# A helical minibinder against YceD

The target was YceD, the large ribosomal RNA subunit accumulation protein, from Idiomarinaceae.

Target sequence: MQKVRIPVTVDPVKCANKKVTYEGLVPAKTLTRFQELLVESCPDPDVKVEFGIDEQGISYFAGDAKVQIQVLCERCNTPLTVDICAQFAYAPVTKRQVADDFPESYEAIEVNEFGEVNLHGLIEDELILAMPLVPKHDAKSCQVDRDAMTWGEIDESEKDESDNPFAVLQELKRK

Starting binder sequence: SMEIIMQTIKLTILKLKIMRLRGDILKRSKDKRRRKKVKRRMREKTQVFKEKMRKLMRRLMAQ

The predicted pose of the binder on its target:
């Protein structure tokens, strides 16, 4: 299998009829919205997209996009590496297939006036949706100022409150 | 502590950008399955926050 760059736009019906598979990179520079969410530029995402026709005769495409990114930890405000894996499955709405007929597993997607979809735009949307809103280090990896909690006690018998291993986050100053 | 304040501001700006971009995706989405997925992703922060508050309440009631 040859690794190729993922095309920006495709005709999903033609690709489905030919049972095309793309496996390769999406240039990170084309993902301008996603890049705005990162501490540092990410490497090119590794993407696999398979086009086909299912047993009901529905043209579809499905796959995943994977990329390792840098964001800020919500607990300690230092860099955190996150592995993003976004999975997707779409069926194009055309004259011959409509959303009401699609299995629940497909998301219906519209094509433009040329019968094409913006594949990079869809992949970028999926990556934006896969971003963690509250990214945090594992409890043992997170450095938190122990002075943040001077009046309250959070003992270590507390369930899941210990995902901040020091249980003190709000004490930002020396006494 | 100026560094901590600056990083907190950066985190807040990031959350606002994520929510705005996901809102834009929702506005473009006509399919009910896709709209459901996008709405679920927009609510994940609220669920994490609610879970933390629930754990805090359990701790206080155990005293």
């Amino acid at each position: 299998m040859q690794k190729v760059r993922i095309p920006v736009t495709v005709d999903p019906v033609k690709c489905a009829n030919k049972k095309v598979t793309y496996e390769g990179l999406v240039p990170a520079k084309t993902l301008t919205r996603f890049q705005e969410l990162l501490v540092e530029s990410c490497p090119d995402p590794d993407v696999k997209v398979e086009f086909g026709i299912d047993e009901q005769g529905i043209s579809y495409f499905a796959g995943d996009a994977k990329v390792q990114i840098q964001v800020l930890c919500e607990r300690c405000n230092t860099p955190l590496t996150v592995d993003i894996c976004a999975q997707f499955a779409y069926a194009p709405v055309t004259k011959r297939q409509v959303a009401d007929d699609f299995p629940e597993s497909y998301e219906a997607i519209e094509v433009n006036e040329f019968g094409e979809v913006n594949l990079h735009g869809l992949i970028e949307d999926e990556l934006i949706l896969a971003m963690p809103l509250v990214p945090k280090h594992d409890a043992k990896s997170c450095q938190v100022d122990r002075d943040a909690m001077t009046w309250g006690e959070i003992d270590e018998s507390e369930k899941d409150e210990s995902d901040n291993p020091f249980a003190v986050l709000q004490e930002l100053k020396r006494k | 502590s100026m560094e901590i304040i600056m990083q907190t501001i950066k985190l807040t700006i990031l959350k606002l950008k994520i929510m705005r971009l996901r809102g834009d995706i929702l506005k473009r989405s006509k399919d009910k399955r896709r709209r459901k997925k996008v709405k679920r992703r927009m609510r994940e922060k609220t669920q994490v926050f609610k879970e933390k508050m629930r754990k805090l309440m359990r701790r206080l009631m155990a005293q």

The site on the target combined a hydrophobic surface (Leu37, Ile128, Leu129, Met131, Leu133 and Val134) with an acidic patch (Glu107, Asp125 and Glu126) and the segment from Leu72 to Asn77. The binder had 63 residues, arranged as two helices joined by a short loop. All structures and binding outcomes here were computed, and none came from an assay.

Each variant was built on the best design so far, called the incumbent, and compared with it. Swaps were carried forward only when a variant replaced the incumbent.

## The first helix and the connecting loop

With p.Gln7Asn/p.Arg28Asn, the binder was predicted to grip the target about the same. The shorter amide at position 7 still rested against target Asn77. Binder Arg28 had formed a salt bridge with target Asp125 while sitting near the like charge of target Arg33. Asparagine gave up both, so the lost attraction and the relieved repulsion may have cancelled.

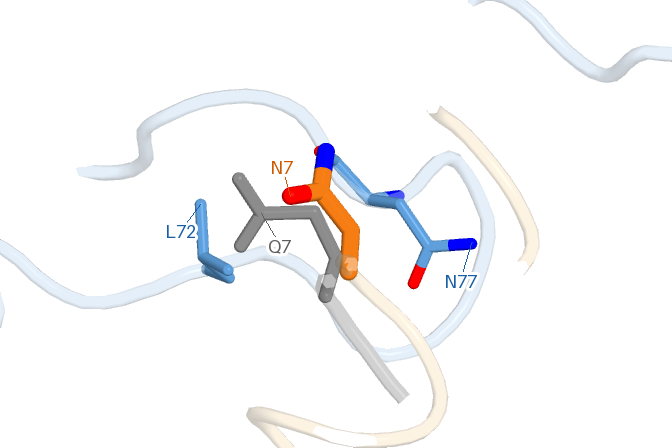
The p.Gln7Asn swap near target Leu72 and Asn77, with the old side chain in gray, the new one in orange and target residues in blue. Here and below, any dashes link polar atoms that lie close in one sampled model; the text counts only contacts that most of the models share.

For the p.Ile4Gln variant, the modelled interface bound no differently. Binder Ile4, near the start of the first helix, had only grazed target Asn77, and glutamine made no lasting contact. There was apparently little to lose here.

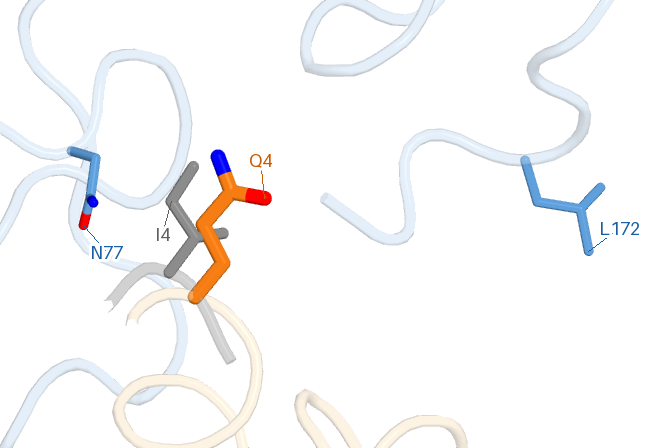
The p.Ile4Gln swap with target Asn77 and Leu172.

Computed against the incumbent, p.Asp31Leu was strongly negative for binding. In the binder's loop, Asp31 had lain against target Ala108 and hydrogen-bonded to its backbone. The leucine variant could not be placed reliably on the target. A leucine side chain cannot form that hydrogen bond, which suggested that the aspartate helped anchor the loop.

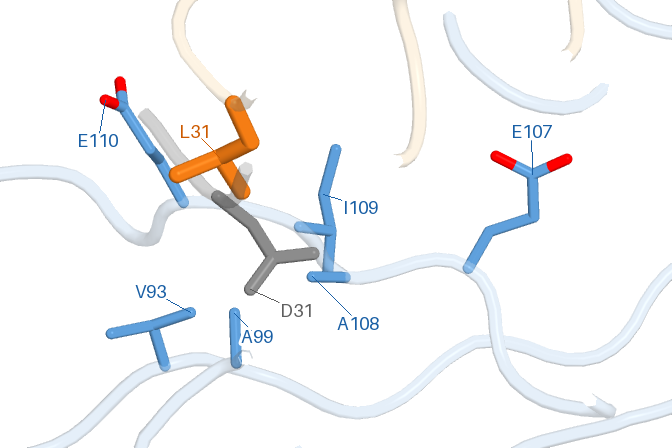
The p.Asp31Leu swap among target Val93, Ala99, Glu107 and Ala108.

The p.Arg22Lys/p.Asp31Val/p.Lys52Leu variant was predicted to bind the target far worse. Binder Arg22 had hydrogen-bonded to the backbone of target Ile128, Leu129 and Met131, whereas binder Lys52 had no stable partner. No dependable pose emerged to reveal new contacts. Losing binder Asp31 again could have been enough, but the three effects could not be separated.

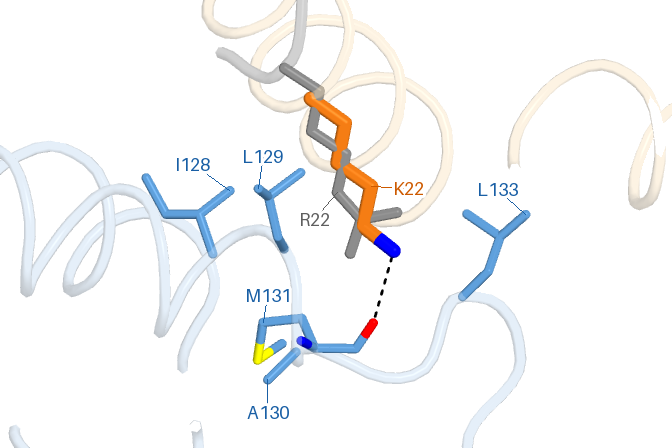
The p.Arg22Lys swap beside target Ile128, Leu129, Met131 and Leu133.

## The second helix and the acidic patch

Carrying p.Arg33Lys/p.Arg34Leu/p.Arg59Leu, the binder fell far below the incumbent in predicted binding. Binder Arg33 had hydrogen-bonded to the backbone of target Ala99, Phe102, Pro103 and Tyr106. Binder Arg34 had bonded to target Tyr90 and formed salt bridges across the acidic patch, while binder Arg59 had no regular contact.

The variant's placement was too uncertain to interpret. Lysine offers fewer hydrogen-bonding directions than arginine, and leucine has no charge, so the first two swaps were the likelier causes.

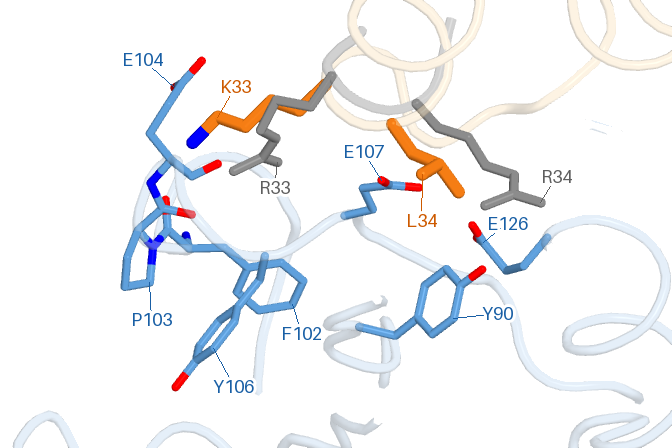
The p.Arg34Leu and p.Arg33Lys swaps laid onto the earlier design's pose, with target Tyr90, Phe102, Tyr106, Glu107 and Glu126.

For p.Thr8Met/p.Lys37Arg/p.Arg41Lys, the computed binding verdict was favorable. Binder Arg37 kept the lysine's salt bridges to target Glu107 and Glu126, and binder Lys41 still leaned on target Leu129. Methionine at position 8 lost the threonine's faint touch on target Asn77.

The pose shifted, bringing binder Asp31 against target Glu107. It also broke the salt bridge from binder Lys15 to target Glu74 and the bond from binder Arg33 to target Ala99. Arginine's broad charged group may have suited the two glutamates, though no swap was tested alone. This variant became the incumbent.

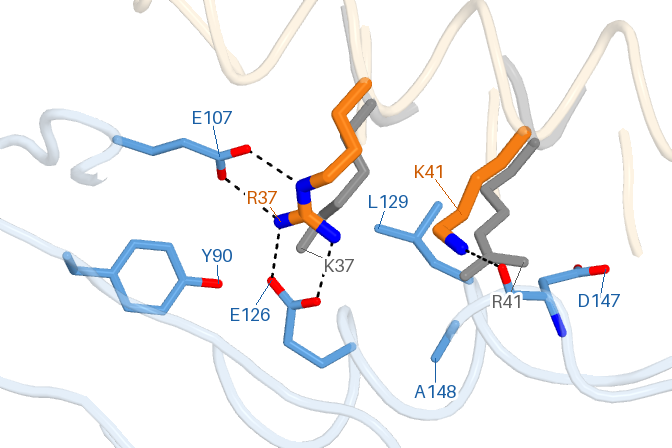
The p.Lys37Arg and p.Arg41Lys swaps near target Glu107, Glu126 and Leu129, with the old binder laid onto the new pose.

## The rim of the site and the loop

With p.Lys10Arg/p.Lys52Gln, the binder was expected to grip the target better. Binder Lys10 had only brushed target Asn77, but arginine hydrogen-bonded to it and lay against target Leu72. Position 52, by now touching target Val134, kept that contact as glutamine and added a hydrogen bond to the backbone of target Glu74.

The pose moved again, and binder Arg37 lost its packing against target Glu107. Both helices had gained a bond to the same target segment, which plausibly explained the improvement. Both swaps were carried forward.

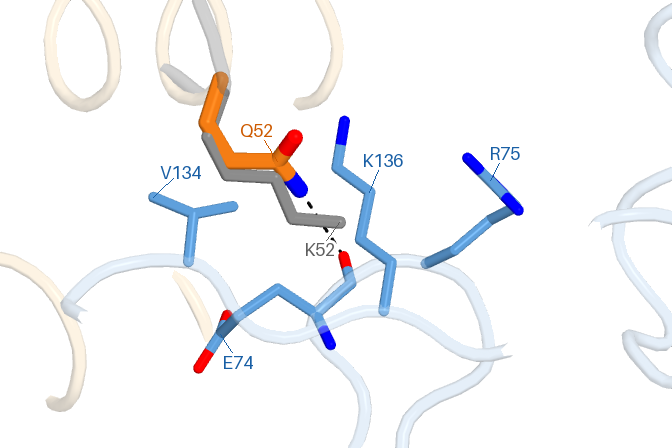
The p.Lys52Gln swap near target Glu74, Arg75, Val134 and Lys136, with the old binder laid onto the new pose.

For the p.Arg20Lys variant, the interface was predicted to bind no differently. Binder Arg20 had formed a salt bridge with target Glu36, which lysine did not maintain. Salt bridges open to water often contribute little, and this may have been such a case.

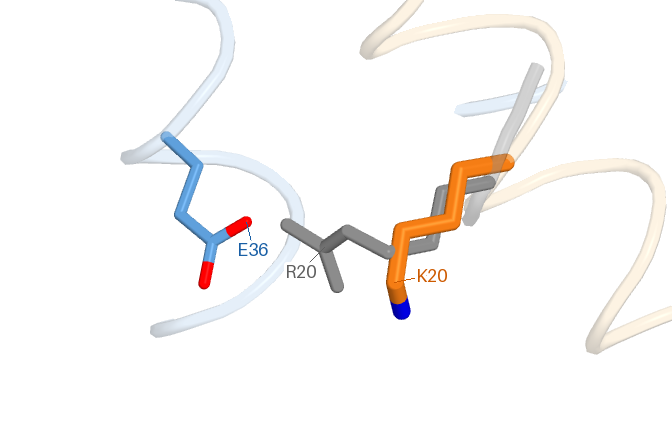
The p.Arg20Lys swap with target Glu36.

Against the incumbent, p.Asp31Met/p.Glu44Asn came out strongly negative for computed binding. Binder Met31 still touched target Glu107 but lost both the packing and the backbone bond at target Ala108. Position 44 had no settled contact in either form.

In the shifted pose, binder Gln7 and Arg10 lost hydrogen bonds to target Glu74 and Asn77. New packing elsewhere, including binder Met8 on target Trp151, evidently did not compensate. The loss of the loop's aspartate was again the likeliest cause.

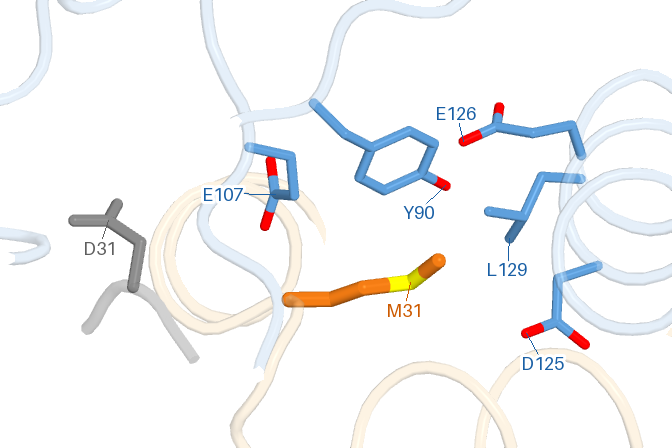
The p.Asp31Met swap with target Tyr90, Glu107, Asp125 and Glu126, the old binder laid onto the new pose.

The p.Leu11Arg/p.Arg28Lys/p.Phe49Ile variant was modelled as binding the target far worse. Binder Leu11 and Phe49 had both pressed against target Leu133. Arginine at position 11 instead formed a salt bridge with target Glu74 and a hydrogen bond with Asn77, while isoleucine at 49 found no steady partner. Binder Lys28 behaved like the arginine it replaced.

The binder adopted a different pose altogether. The new polar contacts seemed a poor exchange for hydrophobic cover on target Leu133, although no single swap could be blamed.

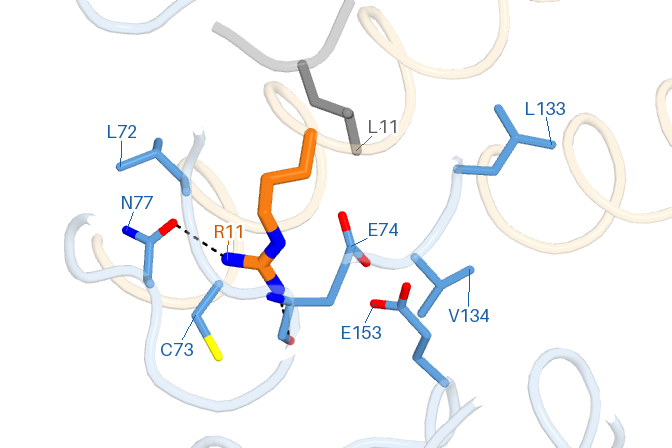
The p.Leu11Arg swap among target Leu72, Glu74, Asn77 and Leu133.

## From the hydrophobic surface to the loop

Carrying p.Ile18Gly, the binder roughly matched the incumbent in predicted binding. Binder Ile18 had sat against target Leu37 and Leu133, whereas glycine hardly reached Leu37. Binder Lys15 also left target Leu133, and binder Arg22 lost its bonds to the backbone of target Leu129 and Met131. The contacts did not explain why these losses were tolerated.

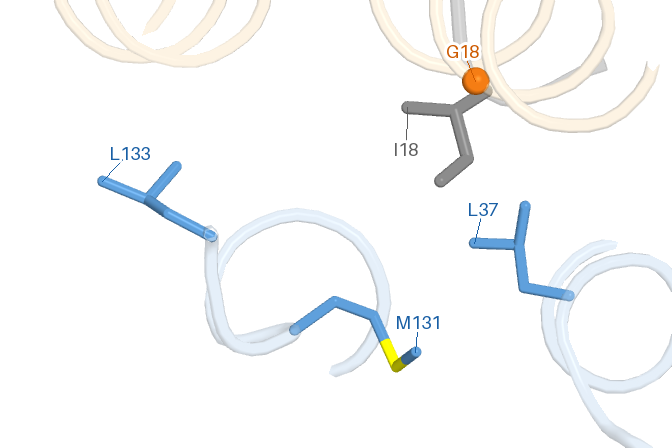
The p.Ile18Gly swap beside target Leu37, Met131 and Leu133.

For p.Asp31Trp/p.Arg34Lys/p.Gln52Trp, the predicted binding verdict was unfavorable. Binder Trp31 spread over target Val93, Ala99 and Ala108 but made no backbone bond. Binder Lys34 kept the hydrogen bond to target Tyr90 yet lost the salt bridges to the acidic patch. Binder Trp52 merely skimmed target Glu74.

The pose shifted, giving binder Lys15 and Lys30 salt bridges while costing binder Gln7 and Arg10 hydrogen bonds. Each swap had removed a specific polar interaction, so any of them could have contributed.

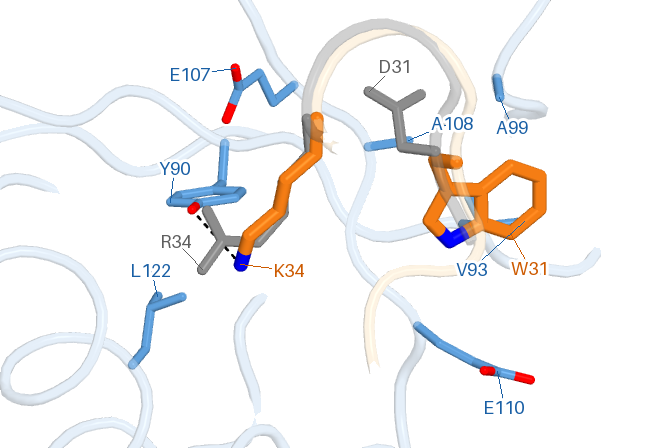
The p.Arg34Lys and p.Asp31Trp swaps with target Tyr90, Val93, Ala99, Glu107 and Ala108.

With p.Arg22Val, the binder was predicted to grip the target better. Valine, in the first helix, kept the contact with target Leu129 but gave up arginine's hydrogen bonds to the backbone of target Ile128, Leu129 and Met131. From the second helix, binder Lys45 left target Leu133 and took over the bonds to Leu129 and Met131. Binder Arg37 also regained its packing on target Glu107.

A compact nonpolar side chain may have suited this hydrophobic spot while leaving room for the lysine to satisfy the target's backbone. The variant became the incumbent.

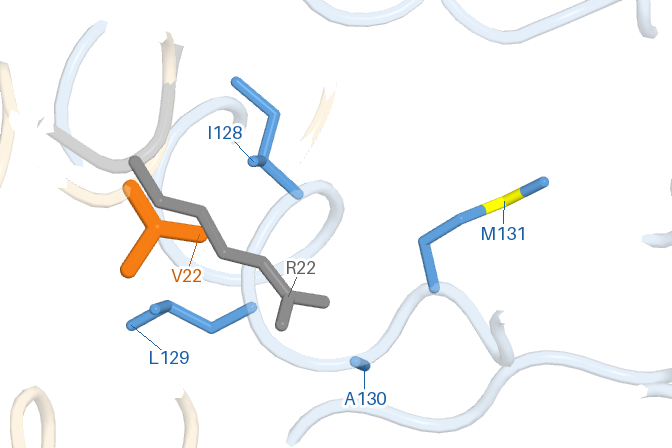
The p.Arg22Val swap beside target Ile128, Leu129, Ala130 and Met131.

## Along the faces of both helices

For the p.Phe49Trp/p.Lys55Asn/p.Arg59Val variant, the computed interface bound no differently. Tryptophan preserved the aromatic contact with target Leu133. Asparagine removed a positive charge near target Lys136, while valine lost a hydrogen bond to the backbone of target Arg75. Binder Lys17 also lost its bond to the backbone of target Glu36. These changes may have been minor or may have offset one another.

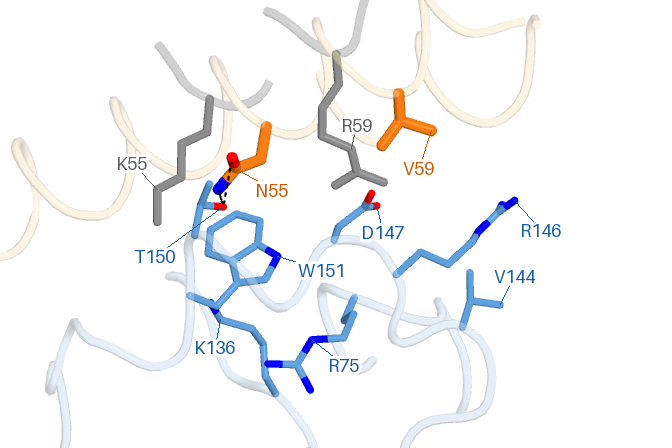
The p.Lys55Asn and p.Arg59Val swaps with target Arg75, Lys136 and Val144.

Computed against the incumbent, p.Leu21His/p.Arg37Ile/p.Glu51Gly was negative for binding. Binder His21 gained a hydrogen bond to target Glu36 but lost the leucine's contact with target Leu37. Binder Ile37 still touched target Glu107 but could not form salt bridges, and binder Arg34 lost its bridge to target Asp125. Glycine at position 51 removed only a glancing contact with target Glu161.

Weaker charge pairing and poorer hydrophobic packing were both plausible causes, and glycine may also have loosened the helix.

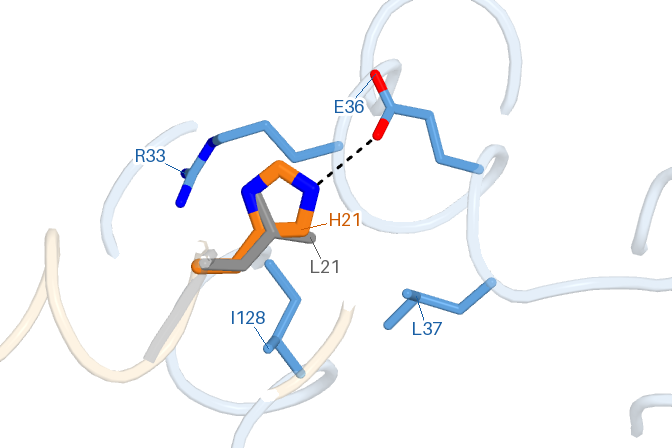
The p.Leu21His swap among target Arg33, Glu36, Leu37 and Ile128.

The p.Glu3Gln/p.Lys17Tyr/p.Arg28Asn variant was expected to bind the target about as well. Position 3 stayed at the fringe of target Asn77, and binder Tyr17 traded a backbone bond to target Glu36 for light contact with Glu36 and Leu37. Asparagine at position 28 again removed an attraction and a repulsion together. Binder Gln7 gained a bond to target Asn77 as binder Arg59 lost its bond to target Arg75, consistent with little net change.

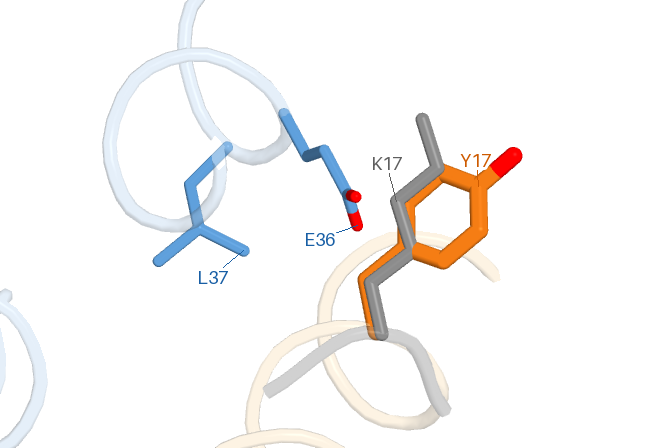
The p.Lys17Tyr swap beside target Glu36 and Leu37.

Carrying p.Val48Thr, the binder was about level with the incumbent in modelled binding. Binder Val48 had rested on target Val134, while the similarly shaped but more polar threonine only grazed target Leu133 and Val134. That packing apparently mattered little.

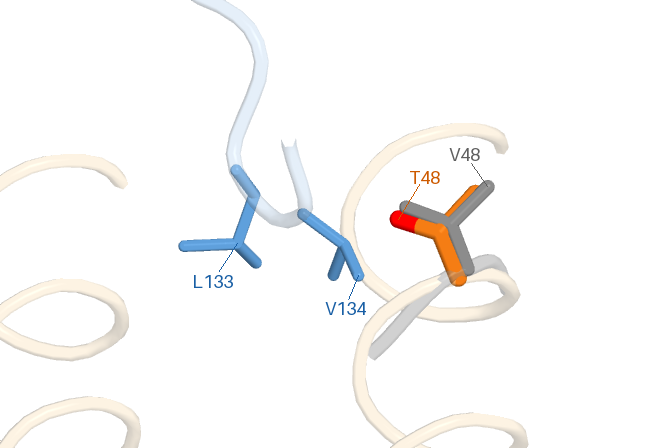
The p.Val48Thr swap near target Leu133 and Val134.

For p.Lys15Trp, the computed binding verdict was neutral. Tryptophan lay against target Leu133, as the lysine had, and its larger ring found no additional partner. Binder Arg37 lost packing on target Glu107 and binder Arg59 lost its bond to target Arg75, at no evident net cost.

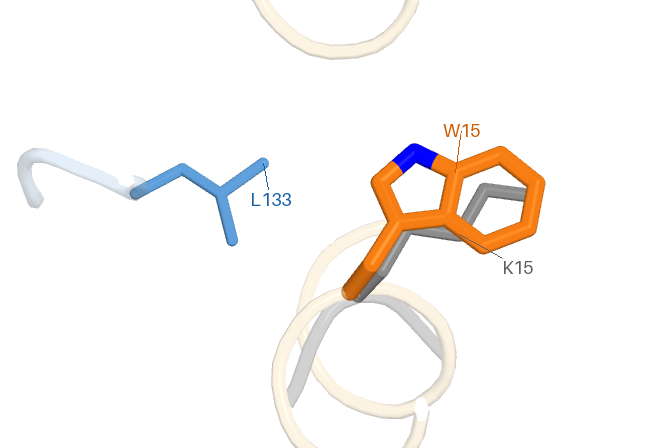
The p.Lys15Trp swap with target Leu133.

With p.Gln52His, the binder was predicted to grip the target about the same. Histidine kept the hydrogen bond to the backbone of target Glu74 and the contact with Val134, and added packing on Glu74. Elsewhere, binder Gln7 gained a bond to target Asn77 and binder Arg59 lost its bond to target Arg75. The ring appeared to serve as well as the amide.

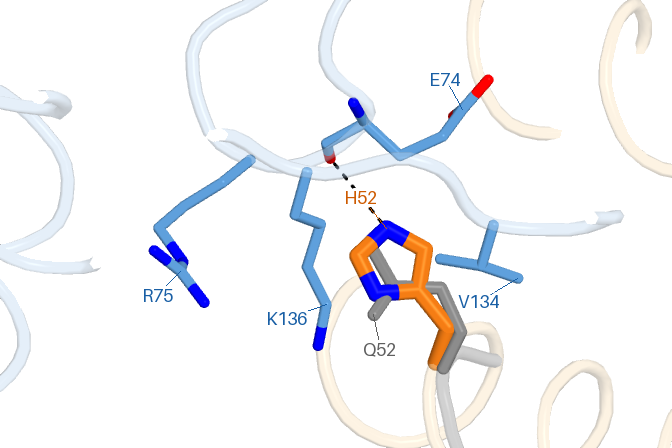
The p.Gln52His swap among target Glu74, Arg75, Val134 and Lys136.

## The whole interface

The best design carried p.Thr8Met/p.Lys10Arg/p.Arg22Val/p.Lys37Arg/p.Arg41Lys/p.Lys52Gln. It ranked far above the starting binder in predicted binding, and its interface was modelled with confidence.

Final binder sequence: SMEIIMQMIRLTILKLKIMRLVGDILKRSKDKRRRKRVKRKMREKTQVFKEQMRKLMRRLMAQ

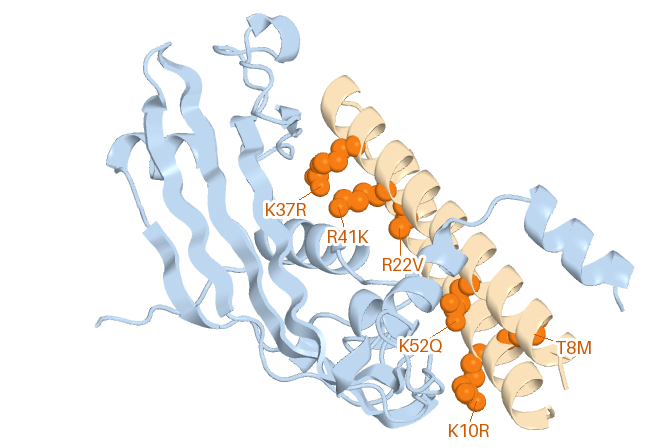
The final complex, with the target in pale blue, the binder in pale orange and side chains that differ from the start as orange spheres.

The predictions favored a polar anchor in and just after the binder's loop. This meant aspartate at position 31 for the backbone of target Ala108, arginine at 33 for the nearby target backbone, and arginines at 34 and 37 for the acidic patch. The evidence was firmest for the aspartate, since those arginines were only changed alongside other residues.

Over the hydrophobic surface, the favored binder had nonpolar side chains at positions 11, 21 and 49, and valine at 22 with Lys45 bonding to the target backbone. Binder Leu14, Ile25 and Val38 also lay there but were never varied. Near target Glu74 and Asn77, the predictions favored hydrogen-bond donors, with arginine at binder position 10 and glutamine or histidine at 52.

Binder positions 4, 15, 18, 20, 28 and 48 were among those that tolerated the swaps tried. The predictions argued most clearly against a hydrophobic replacement for binder Asp31. On the evidence of combined swaps, they also disfavored giving up the salt bridges at positions 34 and 37, or placing charged or polar side chains at 11 and 21.